The target is a winged helix-turn-helix domain-containing protein from Aureimonas: MAERAQDKLFLDDKEIAARLGVRAAMFPSIAQVLEKDGFPRRDPLFEDKRYWPACRSYLDRRQGVRQDDDGALPLNPDGKENWS

The starting binder is an antibody Fv: VH: QVQLVESGGGVVRPGRSLRLSCAASGFTFSKSVMNWVRQAPGKGLEWVAYITSDGKEKYYRDSVKGRFTISRDDSKNTLYLQMNSLRTEDTAVYYCARDEDFILPNGFIIEAIAVWGLGTTVTVSS VL: DIVMTQSPLSLSVTPGEPASISCRSSQSLVNYFGQSAVDWYLQKPGHSPQLLIYLASNRASGVPDRFSGSGSGTEYTLKISRVEAEDVGVYYCMQMLQDRATFGQGTKLEIK

Folding the sequences together gives this model.
């Protein structure tokens, strides 16, 4: 009957900040930095929320790529990721 | 020249109300996260509340939630604490405190409570 | 709420000697980005508190380099490499991991 928060696909920045263990006031500056690196942007069609599975995927890659940089190559899909 | 000057403290009986004010100068008040922190006589520091720079989010310690309201008036550069249903355990010096921004090497901006006023004394007794 | 427990609650130090104050939290204070959301304050006698260290290890502006902070997880330490007379007062750790801060009980530092 009731929708649980962990089932939501789109989260606002306050909800994302809580999952990252950071203050809501701190997250806008974090988001600006991460967005330049491909962190999913807010989507106007979904109340300026972010698609959380993509956010989670980005965050998982960031941790894995930094910790396991021994030859695993990231995918290079057309127009989706930038190697810079 | 950053200054925070608290006022509105006094002696009141339990169950009564007080409104504290904090006059701010020397910085852009409307862009600052502001806090109230208190210290009971002979005791340690205790955080009370903070309000975001845009005033949209307010956070309180559990023991004051529902009784105290933090607010701000950016046109007057003033922070407020409305204290209702006062109890003897609310007796303390109340400090107004401002977060400062610190830019980390990775470009993140973090905030920490860095500028404190001199405090105003609230005494709740029979 | 996250409990912050300081140790010792009081210490006396001979001028010129080191001092160490620890703070233990009831849960990890490390966020997703690996930052430890712990700040340290000094309240000198008769004065308002002042920020010494933010995010466990960063000195605030104007704080002498004899002050340093370290730690991760649930255990944090403030060290003073050589205590001076002006360092007397009560030291507090504070956590602000999310949106409700808590202070430790304070550690009173005195000169022998």

The site centres on the target's Gly21–Arg23 loop and nearby helices, which present Lys14, Leu20, Met26, Ile30, Val33 and Leu34. Binder residues carry H: or L: for heavy or light chain, target residues have no prefix, and numbering is sequential along each chain. All structures and effects here come from comparing computed models, not from measurement.

## Mutant 1: CDR-H3 and CDR-L1

The mutations are H:Asp99Glu, H:Phe108Leu, H:Glu111Thr and L:Asn31Phe. Originally, H:Asp99 salt-bridges Arg23, H:Phe108 covers Ile30 and Val33, H:Glu111 grazes Arg23 and Ala25, and L:Asn31 meets Gly21 and Val22. This variant is predicted to bind less avidly than the start, which remains the baseline.

The salt bridge survives, but L:Phe31 sits against Met26 and Ile30, and L:Tyr32 loses its backbone hydrogen bond to Leu20. CDR-L1 may be displaced.

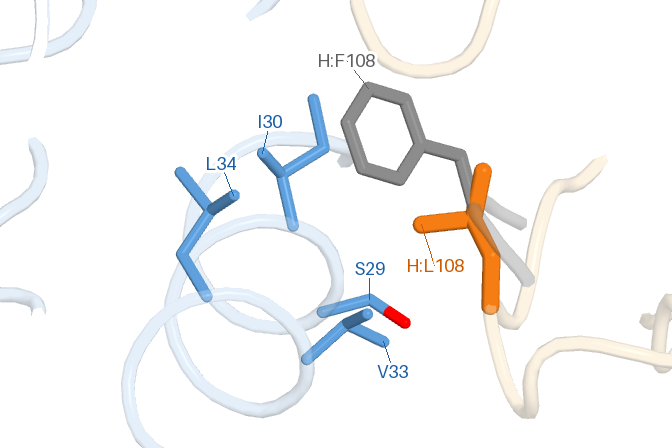
H:Phe108Leu, old side chain gray and new orange, beside target Ser29, Ile30, Val33 and Leu34 in blue. Only one of the repeated predictions is pictured each time, with dashes for its possible hydrogen bonds; some don't hold up in repeat predictions, and the text doesn't count them.

## Mutant 2: three loops

This combines H:Ile110Leu, L:Tyr32Arg, L:Phe33Tyr and L:Leu97Trp. H:Ile110 touches Met26, both aromatics contact Leu20 among others, and L:Leu97 rests on Gly21. The resulting binder is expected to grip far less firmly than the baseline. No reliable pose emerges, so the cause is unclear.

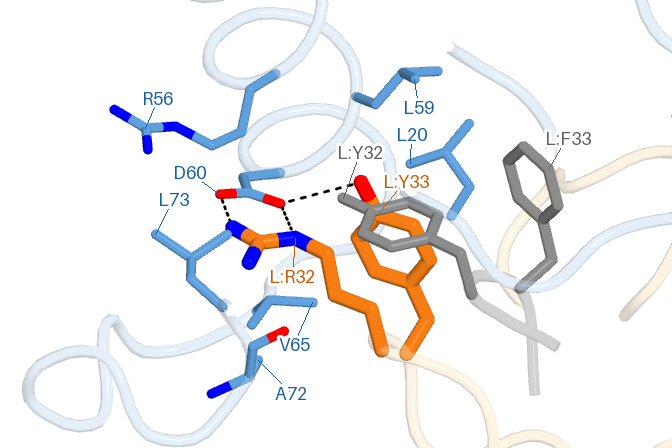
L:Tyr32Arg and L:Phe33Tyr, with target residues including Leu20, Leu59 and Asp60.

## Mutant 3: L:Leu97Thr

Threonine replaces the leucine lying against Gly21. Predicted binding is better than the baseline's, and the mutation is carried forward.

The smaller, more polar side chain makes no lasting target contact, and L:Gln98 loses its hydrogen bond to the Ala18 backbone. These contacts don't explain the gain.

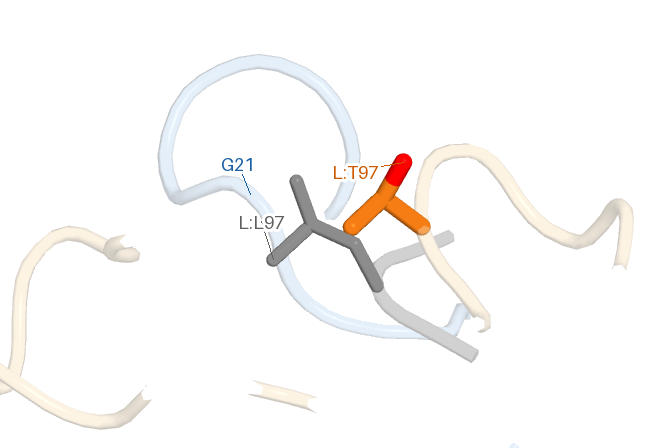
L:Leu97Thr beside target Gly21.

## Mutant 4: L:Asp99Asn

This aspartate contacts Arg23 and Ala24 and hydrogen-bonds to the Ala24 backbone. The asparagine variant is expected to bind less avidly than the baseline and is dropped.

The hydrogen bond remains while the packing goes. Removing a negative charge beside the positive Arg23 is a plausible cost.

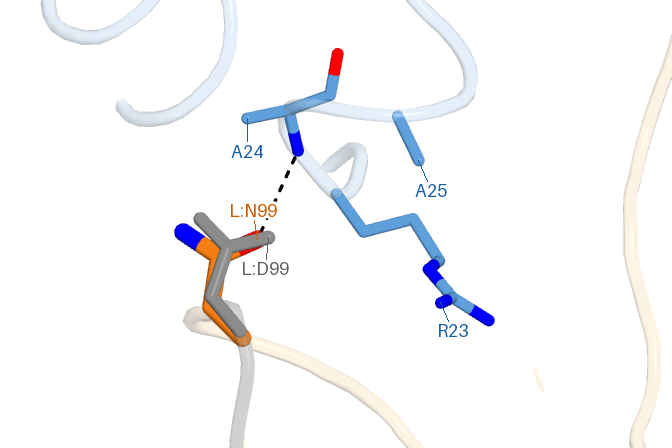
L:Asp99Asn with target Arg23, Ala24 and Ala25.

## Mutant 5: four loops

Next come H:Glu57Gln, H:Ile109Met, L:Asn31Thr and L:Asp99Trp. H:Glu57 salt-bridges Lys14, the H:Ile109 backbone hydrogen-bonds to Ser29, and the light-chain pair contacts the Gly21–Ala24 stretch. The mutations yield a binder predicted to hold far less firmly than the baseline.

Its placement is uncertain. Losing two acids near basic target residues may contribute, though neither is isolated here.

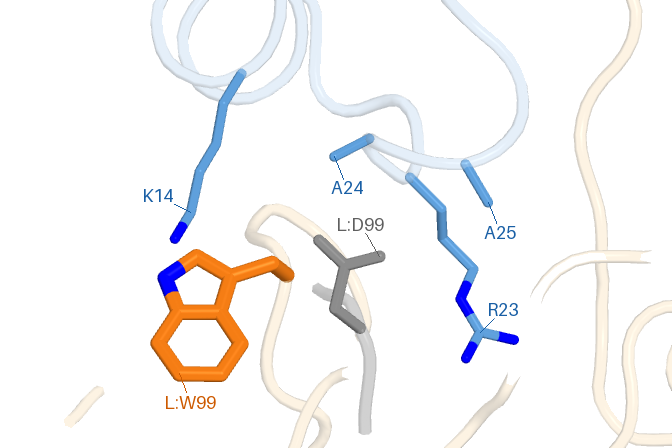
L:Asp99Trp with target Lys14, Arg23, Ala24 and Ala25.

## Mutant 6: L:Phe33Trp

The phenylalanine nestles among Leu20, Val22, Ile30, Leu34 and Arg62. With tryptophan, modelled binding is far worse than the baseline's.

There is no trustworthy pose to inspect, but the double ring is probably too large for this mostly hydrophobic pocket.

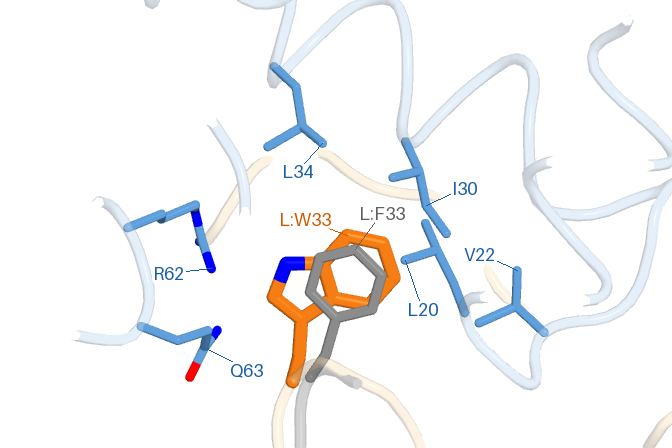
L:Phe33Trp laid onto the earlier pose, among target residues including Leu20, Val22, Ile30 and Leu34.

## Mutant 7: H:Phe108Tyr

This adds a hydroxyl to a ring lying against Ile30, Val33 and Leu34. The variant is predicted to bind far less avidly than the baseline.

No convincing complex forms in the model. Burying a hydroxyl among aliphatic side chains would cost it its water without supplying a hydrogen-bond partner, which may explain the loss.

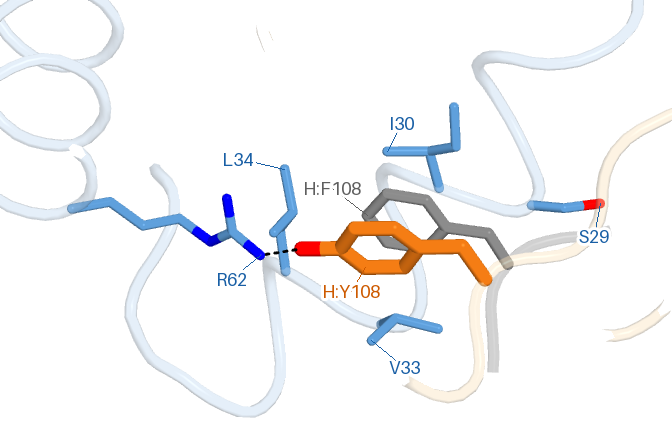
H:Phe108Tyr with target Ser29, Ile30, Val33, Leu34 and Arg62.

## Mutant 8: H:Glu111Leu

The glutamate only brushes Arg23, Ala25 and Met26. Leucine yields a binder expected to grip more firmly, and this becomes the baseline.

H:Leu111 packs against all three. Despite the nearby arginine, this position seems to gain more from nonpolar packing than from a loosely placed charge.

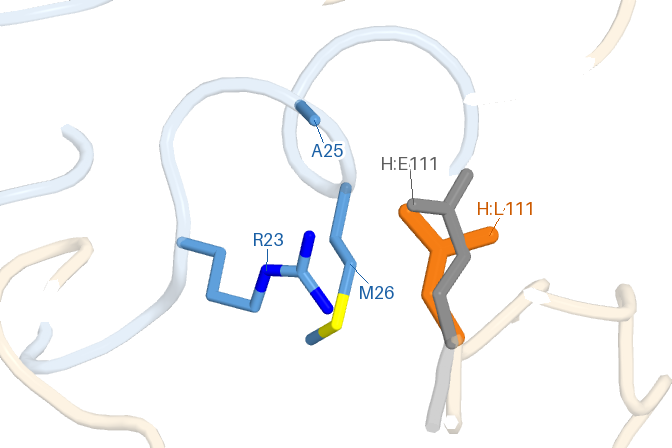
H:Glu111Leu with target Arg23, Ala25 and Met26.

## Mutant 9: L:Asp99Asn with H:Leu111

In this background, the aspartate touches Arg23 and hydrogen-bonds to the Ala24 backbone. Computed binding after L:Asp99Asn is worse than the baseline's.

This time both contacts persist, and H:Val33 even gains one with Ala25. Lost charge therefore fits the two asparagine results better than lost packing does.

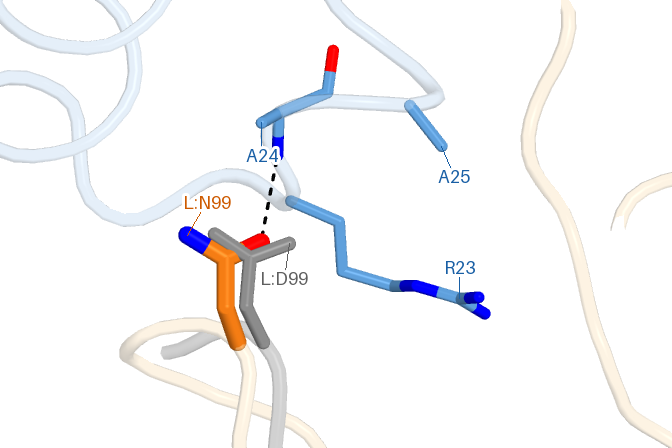
L:Asp99Asn beside target Arg23, Ala24 and Ala25.

## Mutant 10: mostly heavy chain

H:Glu57Asp, H:Asn106Gly and H:Phe108Leu accompany L:Asp99Asn. The original acids engage Lys14 and Arg23, respectively, H:Asn106 skims Val33, and H:Phe108 covers Ile30 and Val33. The variant is expected to bind far less avidly than the baseline.

The mutated positions keep their partners, but H:Ile109 loses its Ser29 hydrogen bond and L:Phe33 leaves Leu20 and Leu34. L:Asp99Asn alone costs less, so the others probably add to the damage.

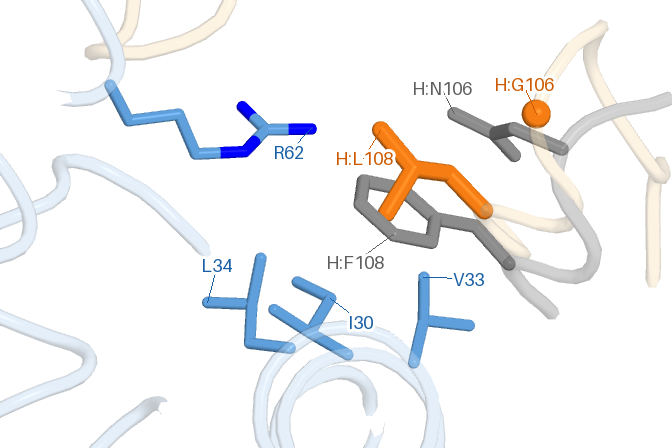
H:Phe108Leu and H:Asn106Gly with target Ile30, Val33, Leu34 and Arg62.

## Mutant 11: both chains

The mutations are H:Glu100Asp, H:Ile103Leu, L:Gln35Met and L:Met96Gly. Only L:Met96 has a steady target contact, with Arg23. Together they yield a binder predicted to grip more firmly, and all four join the baseline.

L:Gly96 hardly reaches Arg23, and the other three still lack steady contacts. Elsewhere, H:Val33 and H:Tyr50 gain Ala25, while L:Asn31 trades Val22 packing for a hydrogen bond to the Gly21 backbone. The interface may settle differently, but no single mutation can be credited.

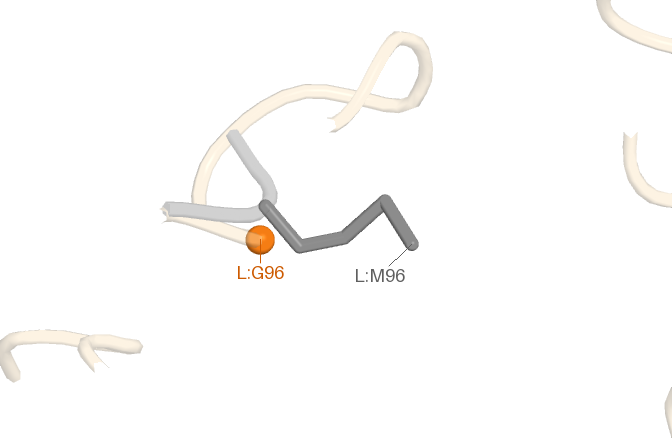
L:Met96Gly, with the old binder laid onto the new pose and no target residue close enough to draw.

## Mutant 12: around Ala25 and beyond

This combines H:Thr52Glu, H:Phe108Leu, H:Leu111Thr and L:Met35Arg. H:Thr52 and H:Leu111 both contact Ala25, H:Phe108 covers Ile30 and Val33, and L:Met35 has no steady partner. Predicted binding is far worse than the baseline's.

The pose is unresolved. Reduced hydrophobic packing and the added charges are both possible causes.

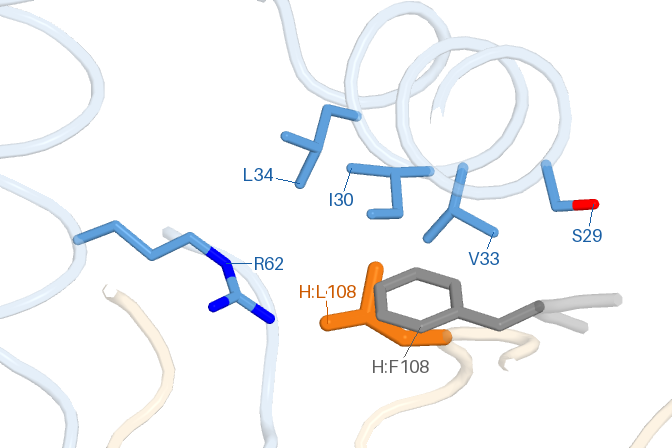
H:Phe108Leu with target Ser29, Ile30, Val33, Leu34 and Arg62.

## Mutant 13: charged and polar replacements

Here the mutations are H:Tyr50Glu, H:Ile109Thr, L:Asn31Asp and L:Tyr32Arg. H:Tyr50 contacts Arg23 and Ala25, H:Ile109 meets Ser29, and the light-chain pair hydrogen-bonds to the target backbone at Leu20, Gly21 and Leu59. The variant is predicted to bind far less avidly than the baseline.

No dependable contacts can be read, though exchanging two packed rings for charges could be costly.

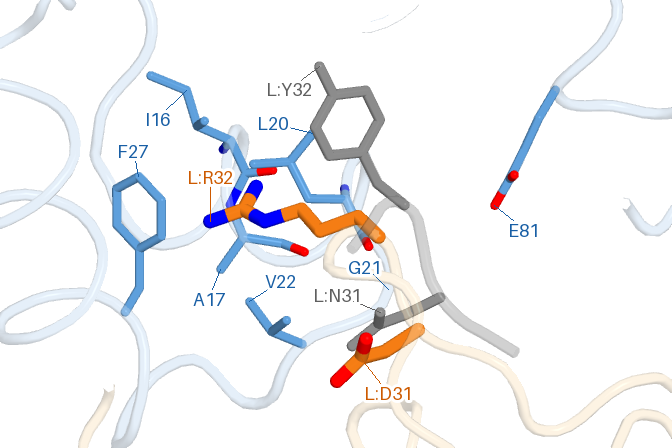
L:Tyr32Arg and L:Asn31Asp laid onto the earlier pose, with target residues including Leu20, Gly21 and Val22.

## Mutant 14: along Gly21–Met26

This mutant carries H:Tyr59Trp, H:Leu111Val, L:Asn31Leu and L:Thr97Lys. H:Tyr59 touches Ala24, H:Leu111 meets Arg23, Ala25 and Met26, L:Asn31 bonds to Gly21, and L:Thr97 skims the target loop. The resulting binder is expected to hold far less firmly than the baseline.

Without a credible pose the reason is speculative, but leucine cannot supply the side-chain hydrogen bonding of L:Asn31.

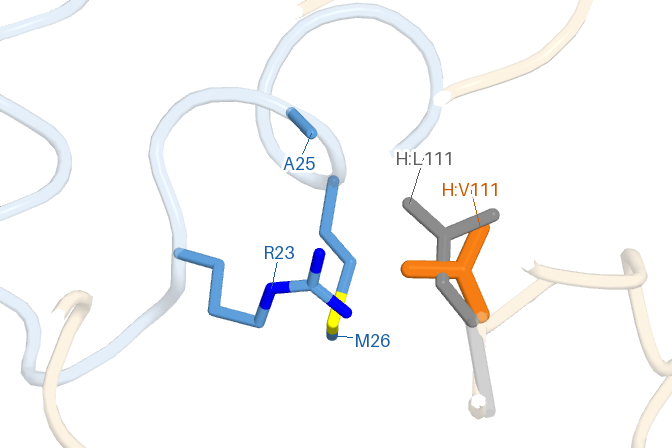
H:Leu111Val laid onto the earlier pose, with target Arg23, Ala25 and Met26.

## Mutant 15: L:Gln98Asp

The glutamine makes only glancing contact with Arg23. Modelled binding after the mutation is on par with the baseline's, so glutamine stays.

Aspartate likewise just grazes Arg23, while L:Asp99 gains packing with Ala24. The added charge is probably too peripheral to matter.

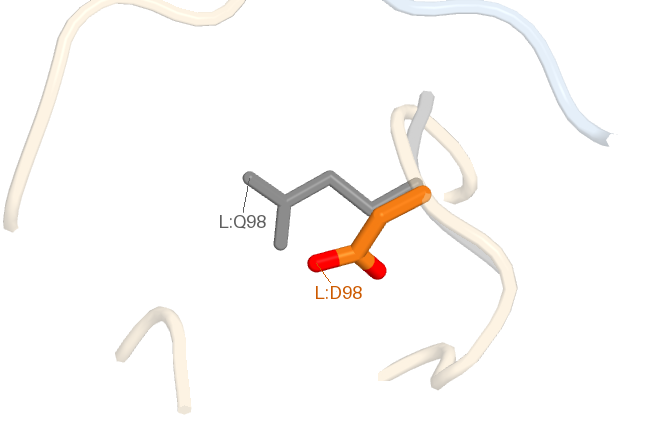
L:Gln98Asp, with no target residue near enough to draw.

## Mutant 16: nonpolar replacements

The mutations are H:Ile109Phe, L:Asn31Leu, L:Phe33Val and L:Thr97Val. H:Ile109 contacts Ser29, L:Asn31 bonds to Gly21, L:Phe33 occupies its hydrophobic pocket, and L:Thr97 brushes the target loop. The variant is predicted to bind far less avidly than the baseline.

It cannot be placed reliably. Valine may underfill the pocket, although the other mutations could matter as much.

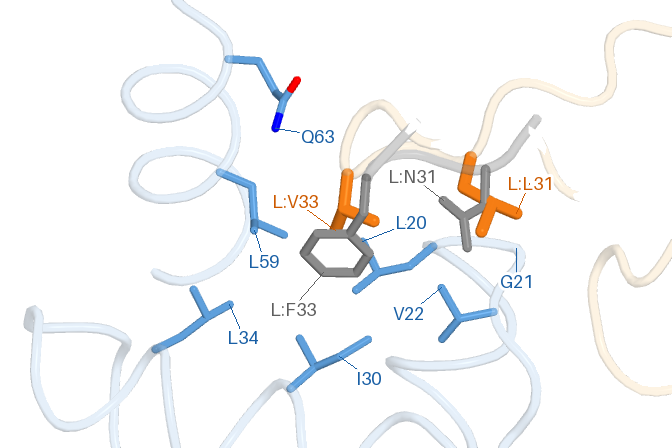
L:Phe33Val and L:Asn31Leu with target residues including Leu20, Gly21, Val22, Ile30 and Leu34.

## What the predictions favor

The best design overall is: VH: QVQLVESGGGVVRPGRSLRLSCAASGFTFSKSVMNWVRQAPGKGLEWVAYITSDGKEKYYRDSVKGRFTISRDDSKNTLYLQMNSLRTEDTAVYYCARDDDFLLPNGFIILAIAVWGLGTTVTVSS VL: DIVMTQSPLSLSVTPGEPASISCRSSQSLVNYFGMSAVDWYLQKPGHSPQLLIYLASNRASGVPDRFSGSGSGTEYTLKISRVEAEDVGVYYCMQGTQDRATFGQGTKLEIK

It carries H:Glu100Asp, H:Ile103Leu, H:Glu111Leu, L:Gln35Met, L:Met96Gly and L:Leu97Thr. Its interface is confidently modelled, and its predicted binding is far better than the start's.

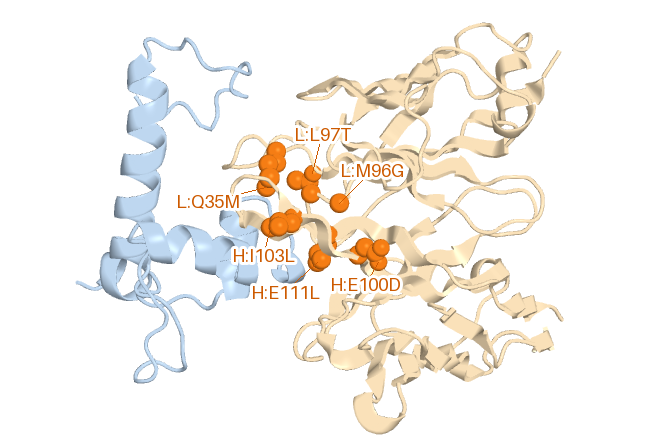
The final complex, target pale blue and binder pale orange, with side chains that differ from the start as orange spheres.

On the hydrophobic face around Ile30, the predictions favor phenylalanine at L:33 and H:108. Around Ala25 and Met26, they favor leucine over glutamate at H:111, alongside packing from H:Tyr50 and H:Ile110.

The favored polar contacts are specific: H:Glu57 pairs with Lys14, H:Asp99 pairs with Arg23, and L:Asp99 sits beside Arg23 while bonding to Ala24. L:Asn31 and L:Tyr32 hydrogen-bond to the target backbone, and the H:Ile109 backbone to Ser29. Of these, only L:Asp99 is tested alone. At L:97, threonine is preferred to leucine despite touching less.

The clearest things to avoid are a larger ring at L:33, a ring hydroxyl at H:108 and a neutral amide at L:99.